Biochemist: The target is a cyclophilin-like domain-containing protein from Streptococcus.

Target sequence: MAFLVTIAGESFELILENNASAKAFAKLLPLELDMADVNGNEKFYLLADHLPRKEKCSCSIKTGDLLLCQTNELTFFYDDCKTCFKYTYLGHIKDTTNFSKSMAGKNVTVVFEEK

Starting minibinder: DLEEALEELIDLLEPYAKQDQSARIMMKLAISVVTHGQLPHLDELVRVAEESGLEADPEIKEEIREVIERIKEEAER

Structural biologist: Nothing here is measured; all structures and outcomes are computed predictions.

Biochemist: The binder's Asp20 grazes target Phe85, while its Lys28 lies against target Val38 and Phe44 and forms salt bridges with Glu42 and Glu73. Does Asp20Ala with Lys28Asp outperform the starting design?

Structural biologist: No, it is predicted to underperform badly, and no reliable pose emerges. An aspartate facing those glutamates would probably be repelled, though neither mutation is tested alone.

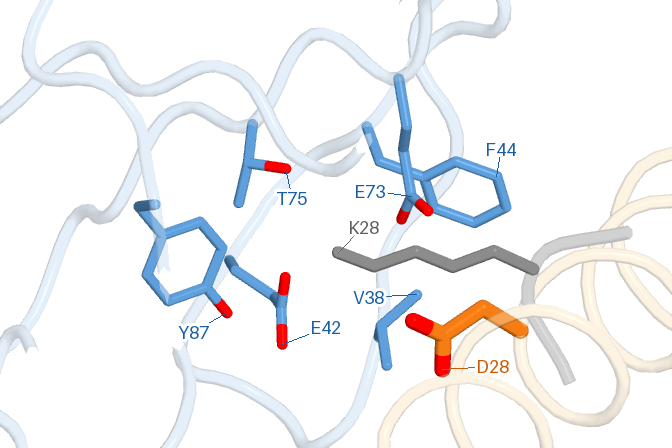
Lys28Asp near target Glu42 and Glu73, with the old side chain gray, the new one orange and target residues blue. In every panel, a dashed line is a polar contact in that particular model; the discussion ignores those that don't recur across predictions.

Biochemist: Binder Asp20 and Gln21 meet target Phe85, with Gln21 hydrogen-bonding to Lys86's backbone. Binder His36 bonds to target Asp34's backbone and touches Tyr45, and binder Gln38 skims Tyr45 and Leu46. Asp20Ile, Gln21Phe, His36Thr and Gln38Trp: good idea or bad?

Structural biologist: Bad; predicted binding drops sharply. The binder cannot be placed with confidence, so blaming lost hydrogen bonds is only a guess.

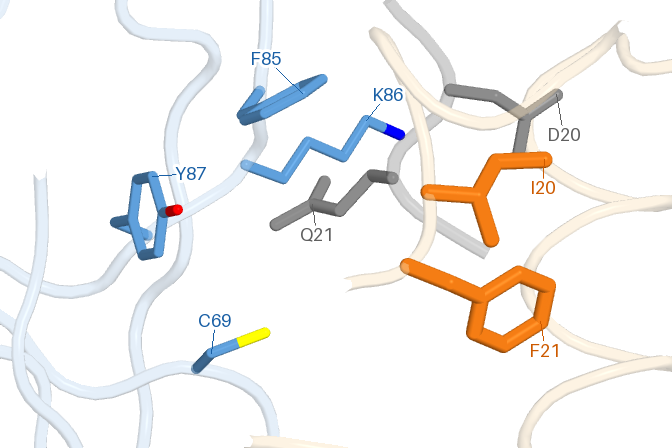
Gln21Phe and Asp20Ile, laid onto the earlier pose, near target Phe85 and Lys86.

Biochemist: Binder His41 rests on target Leu46. What happens with His41Glu?

Structural biologist: Predicted binding stays level. Glutamate also rests on Leu46, so the ring seems dispensable.

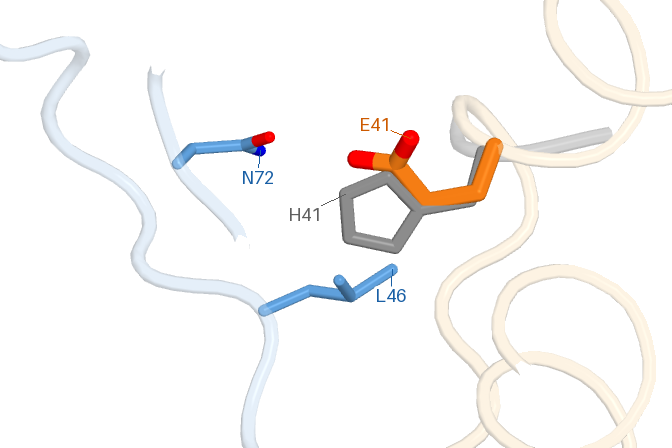
His41Glu beside target Leu46 and Asn72.

Biochemist: Val48, in the binder's third helix, has no lasting target contact. Is Val48Ile likely to gain or lose affinity?

Structural biologist: Likely neither; computed affinity holds. Isoleucine stays off the interface too.

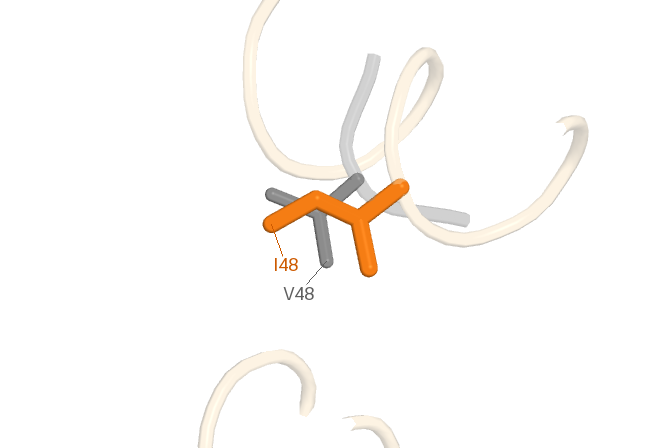
Val48Ile, with no target residue close enough to draw.

Biochemist: Does Gln21Trp reduce affinity, given that the binder's glutamine engages target Phe85 and the Lys86 backbone?

Structural biologist: No, modelled affinity seems steady. Tryptophan gives up the hydrogen bond but covers target Cys69, Gln70 and Phe85, while binder Arg24 rearranges its contacts. It looks like an even trade, and the starting design remains the running best.

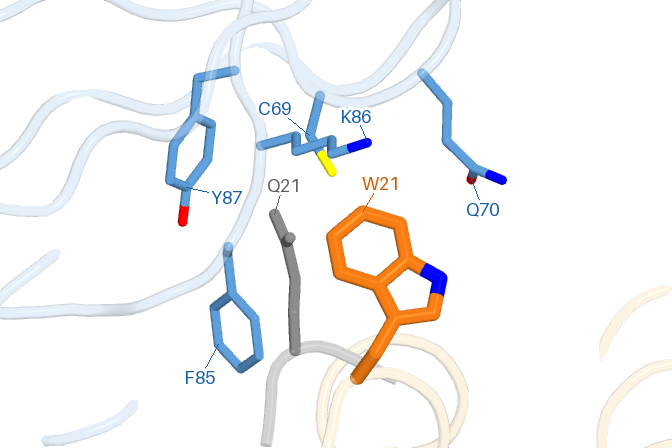
Gln21Trp with target Cys69, Gln70 and Phe85.

Biochemist: Arg24, in the binder's second helix, forms a salt bridge with target Glu42, bonds to Asn41 and touches Val38 and Phe85. Would Arg24Asn outcompete the running best?

Structural biologist: Yes, by a wide predicted margin, so it is carried forward. Asparagine hydrogen-bonds to Glu42 and keeps Phe85, and the backbone of binder Ala17 now bonds to target Asn39. A compact, neutral side chain may let the binder settle more snugly.

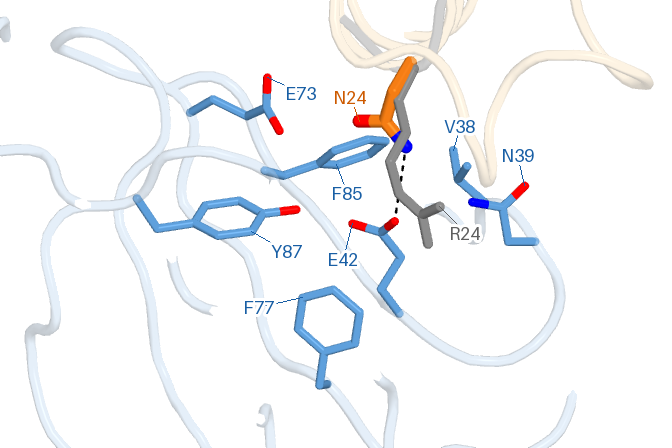
Arg24Asn among target Asn39, Glu42 and Phe85.

Biochemist: Asn24Glu replaces that new partner of target Glu42 and Phe85. Does this mutant outperform the running best?

Structural biologist: No, it underperforms in the prediction. Glutamate reaches target Val38, Asn39 and Phe85, but sits near Glu42, which probably repels it. Binder Ala17 also loses its backbone bond.

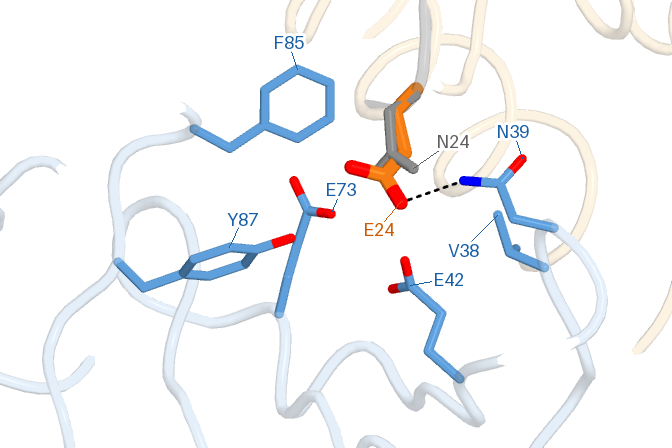
Asn24Glu near target Val38, Asn39 and Glu42.

Biochemist: Binder Asp20 still grazes target Phe85, and Gln21 holds Phe85 and the Lys86 backbone. Is Asp20Glu with Gln21Arg a good idea or a bad one?

Structural biologist: Bad; computed binding drops. Those contacts persist, and the arginine pairs with target Glu55 but also approaches target Arg53. That repulsion may outweigh the salt bridge, though Asp20Glu could contribute.

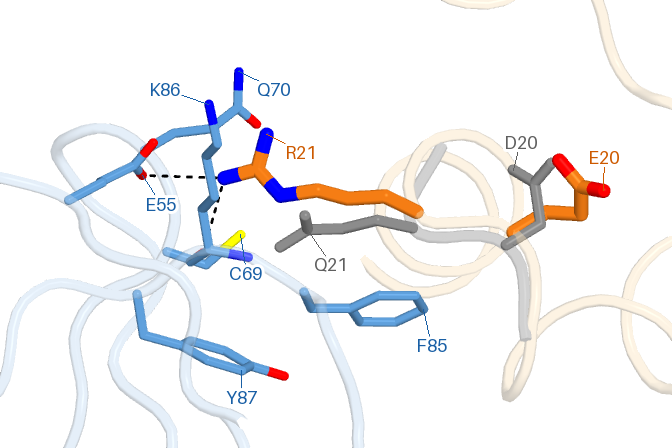
Gln21Arg and Asp20Glu with target Glu55, Phe85 and Lys86.

Biochemist: Ala17, in the binder's first helix, bonds to target Asn39 through its backbone. What happens with Ala17Asn?

Structural biologist: Binding is expected to deteriorate. A side-chain bond to Asn39 replaces the backbone one, perhaps seating the helix less well.

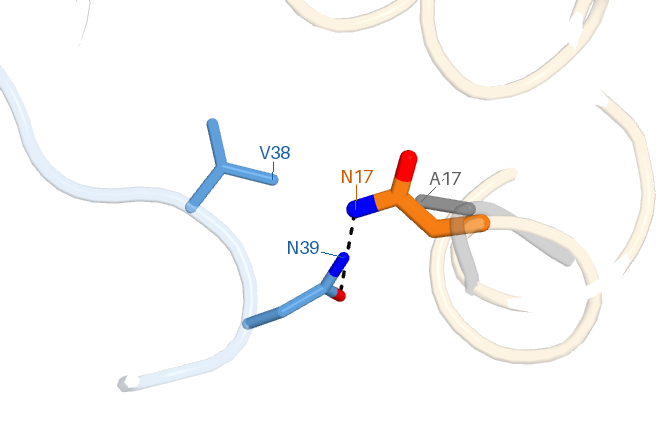
Ala17Asn beside target Val38 and Asn39.

Biochemist: Lys18, in a binder loop, leans on target Asn39. Would Lys18Arg gain or lose affinity?

Structural biologist: Neither; predicted affinity holds. Arginine adds a bond to Asn39's backbone without evident benefit, so the running best still carries only Arg24Asn.

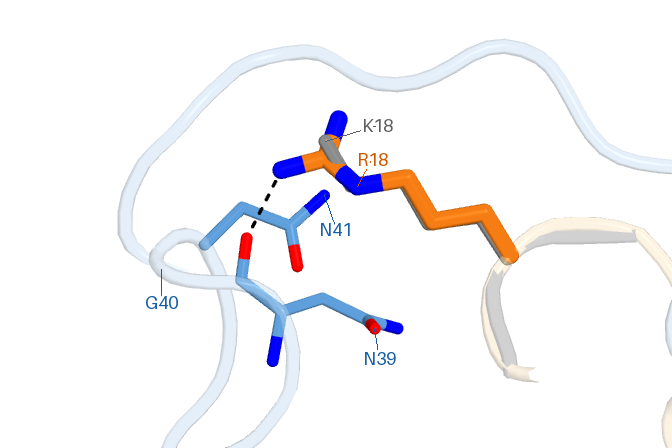
Lys18Arg near target Asn39, Gly40 and Asn41.

Biochemist: Binder Lys18 and His41 touch target Asn39 and Leu46 respectively, binder Thr35 brushes target Asn107, and binder Gly53 has no stable contact. Does combining Lys18Arg, Thr35Glu, His41Glu and Gly53Asp reduce affinity?

Structural biologist: No, modelled affinity increases, and all four are kept. Arg18 bonds to target Asn39's backbone, Glu35 to target Asn107, and Glu41 to target Asn72. These bonds may add up. Lys18Arg and His41Glu each look neutral alone, and no single mutation can take the credit.

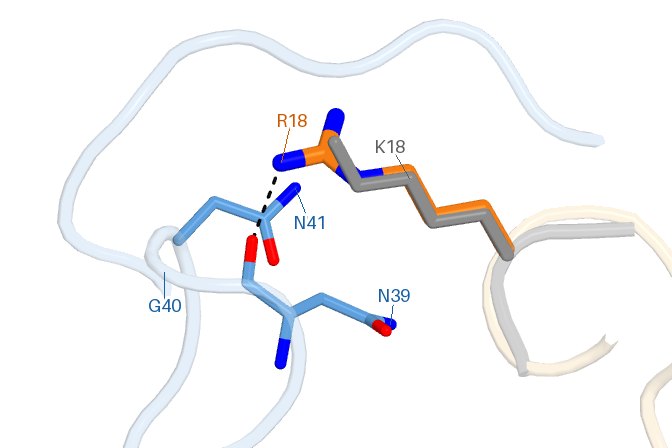
Lys18Arg in the combined mutant, with target Asn39, Gly40 and Asn41.

Biochemist: Binder Asn24 bonds to target Glu42, and Lys28 pairs with Glu42 and Glu73. Binder Ile31 and Ser32 sit on target Phe44 and Leu46 respectively. Would a mutant with Asn24Trp, Lys28Trp, Ile31Val and Ser32Ile outcompete the running best?

Structural biologist: No, it is predicted to lose. The pose shifts: both tryptophans lie on target Val38 and Asn39, Ile32 meets target Ala36 and Phe44, and Val31 loses contact. The new hydrophobic packing apparently cannot replace the polar links to the glutamates.

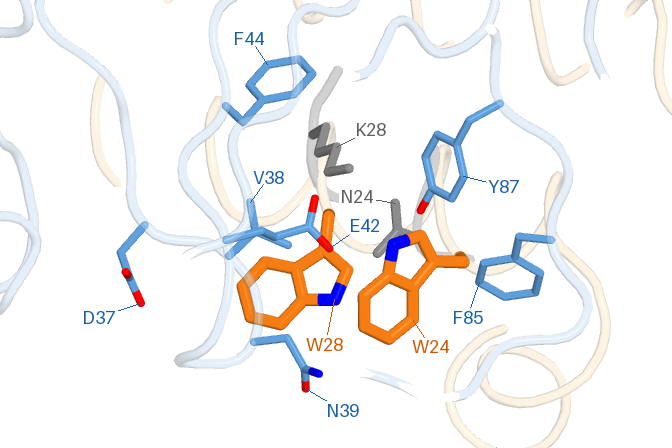
Lys28Trp and Asn24Trp with target Val38, Asn39 and Glu42.

Biochemist: Back to binder Ala17 and its backbone bond to target Asn39. Does Ala17Gly outperform the running best?

Structural biologist: No, their predictions are alike, and alanine stays. Glycine preserves the bond, suggesting the backbone matters more than the methyl group.

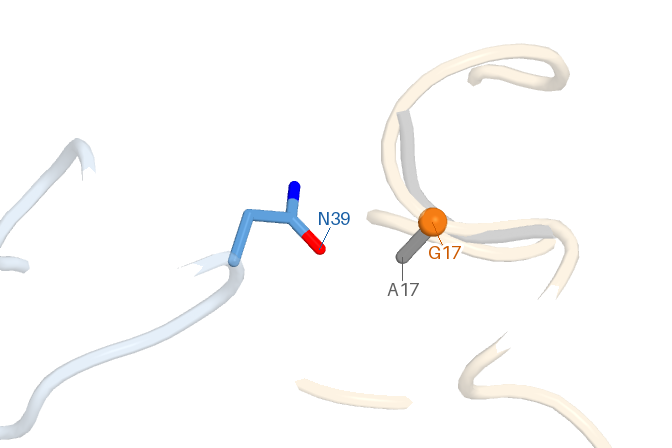
Ala17Gly beside target Asn39.

Biochemist: Binder Ile31 covers target Phe44, and binder Glu35 bonds to target Asn107. Ile31Ser with Glu35Thr: good idea or bad?

Structural biologist: Bad; predicted binding falls steeply. Threonine still bonds to Asn107, but serine leaves Phe44, and binder Lys28 loses its salt bridge to target Glu73. Lost hydrophobic packing is a plausible cause, though it isn't isolated.

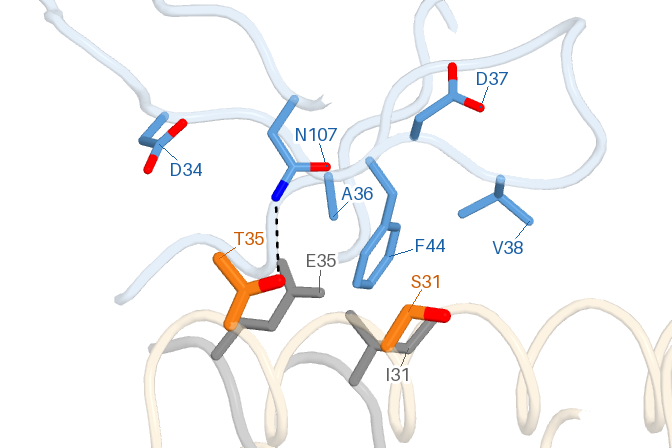
Ile31Ser and Glu35Thr near target Phe44 and Asn107.

Biochemist: Binder Arg18 and Glu35 bond to target Asn39 and Asn107, while binder Gln19 and Leu29 lightly touch target Phe85 and Leu46. What happens with Arg18Glu, Gln19Leu, Leu29Val and Glu35Pro?

Structural biologist: Computed binding deteriorates greatly. Leu19 only skims Phe85 and Val29 finds target Phe44, but Glu18 and Pro35 lose those bonds, and other links to target Asp34, Glu42 and Glu73 break. Proline may distort the second helix, although the other mutations could share the blame.

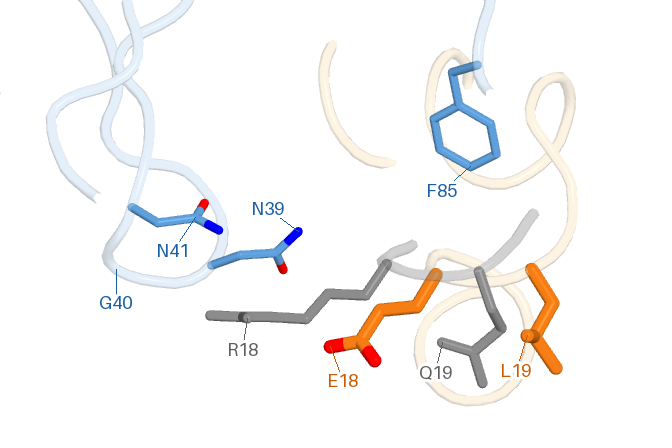
Arg18Glu and Gln19Leu with target Asn39 and Phe85.

Biochemist: Binder Lys28 bridges target Glu42 and Glu73, and binder Ile31 lies on target Phe44. Is Lys28Thr with Ile31Met likely to gain or lose affinity?

Structural biologist: It is predicted to lose a great deal. The binder shifts, threonine retains target Val38 and Phe44 without the salt bridges, and methionine slips off Phe44. Every mutant replacing Lys28 fares worse, which suggests its charge matters, though each carries other mutations.

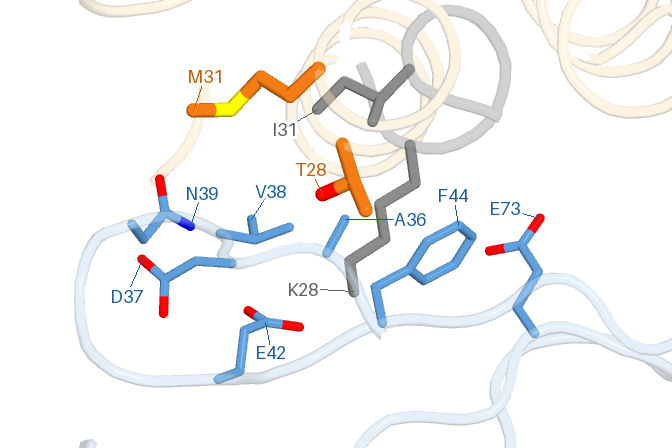
Lys28Thr and Ile31Met among target Glu42, Phe44 and Glu73.

Biochemist: Binder Leu29 just reaches target Leu46, and Glu50, in the binder's third helix, has no persistent contact. Does Leu29Lys with Glu50Arg reduce affinity?

Structural biologist: No, predicted affinity increases, and both are kept. Lys29 lies along Leu46 and bonds to target Gln70, binder His36 gains a bond to target Asp34, and Arg50 stays off the interface. Lysine's nonpolar stem and polar tip may suit this spot, but Glu50Arg could also contribute.

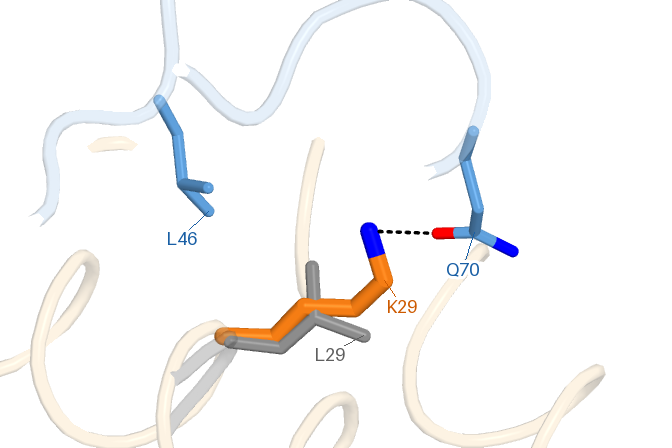
Leu29Lys beside target Leu46 and Gln70.

Biochemist: Which design is best overall?

Structural biologist: The one carrying Lys18Arg, Arg24Asn, Leu29Lys, Thr35Glu, His41Glu, Glu50Arg and Gly53Asp. It is predicted to bind far better than the start, with a confidently modelled interface.

Final sequence: DLEEALEELIDLLEPYARQDQSANIMMKKAISVVEHGQLPELDELVRVARESDLEADPEIKEEIREVIERIKEEAER

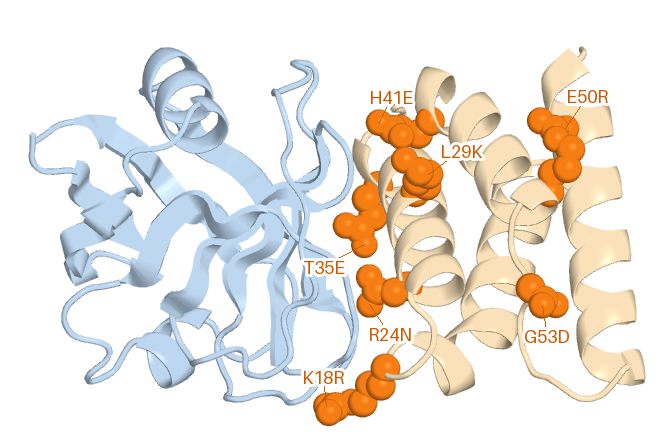
The final complex, with the target pale blue, the binder pale orange and side chains that differ from the start as orange spheres.

Biochemist: So what does this target want from a binder?

Structural biologist: The predictions favor an interface carried by the binder's second helix. The clearest preference is a compact, neutral asparagine at 24, facing target Glu42. Combined mutations point to lysine at 28 for target Glu42 and Glu73, isoleucine at 31 for Phe44, and lysine at 29 for Leu46 and Gln70.

Around that core, they favor a small residue at binder position 17, whose backbone can reach target Asn39, and hydrogen-bonding side chains at 18, 35, 36 and 41. Binder position 21 accepts glutamine or tryptophan against target Phe85. They argue against acidic or bulky aromatic residues at 24 and 28, a smaller side chain at 31, arginine near target Arg53, and proline in the second helix.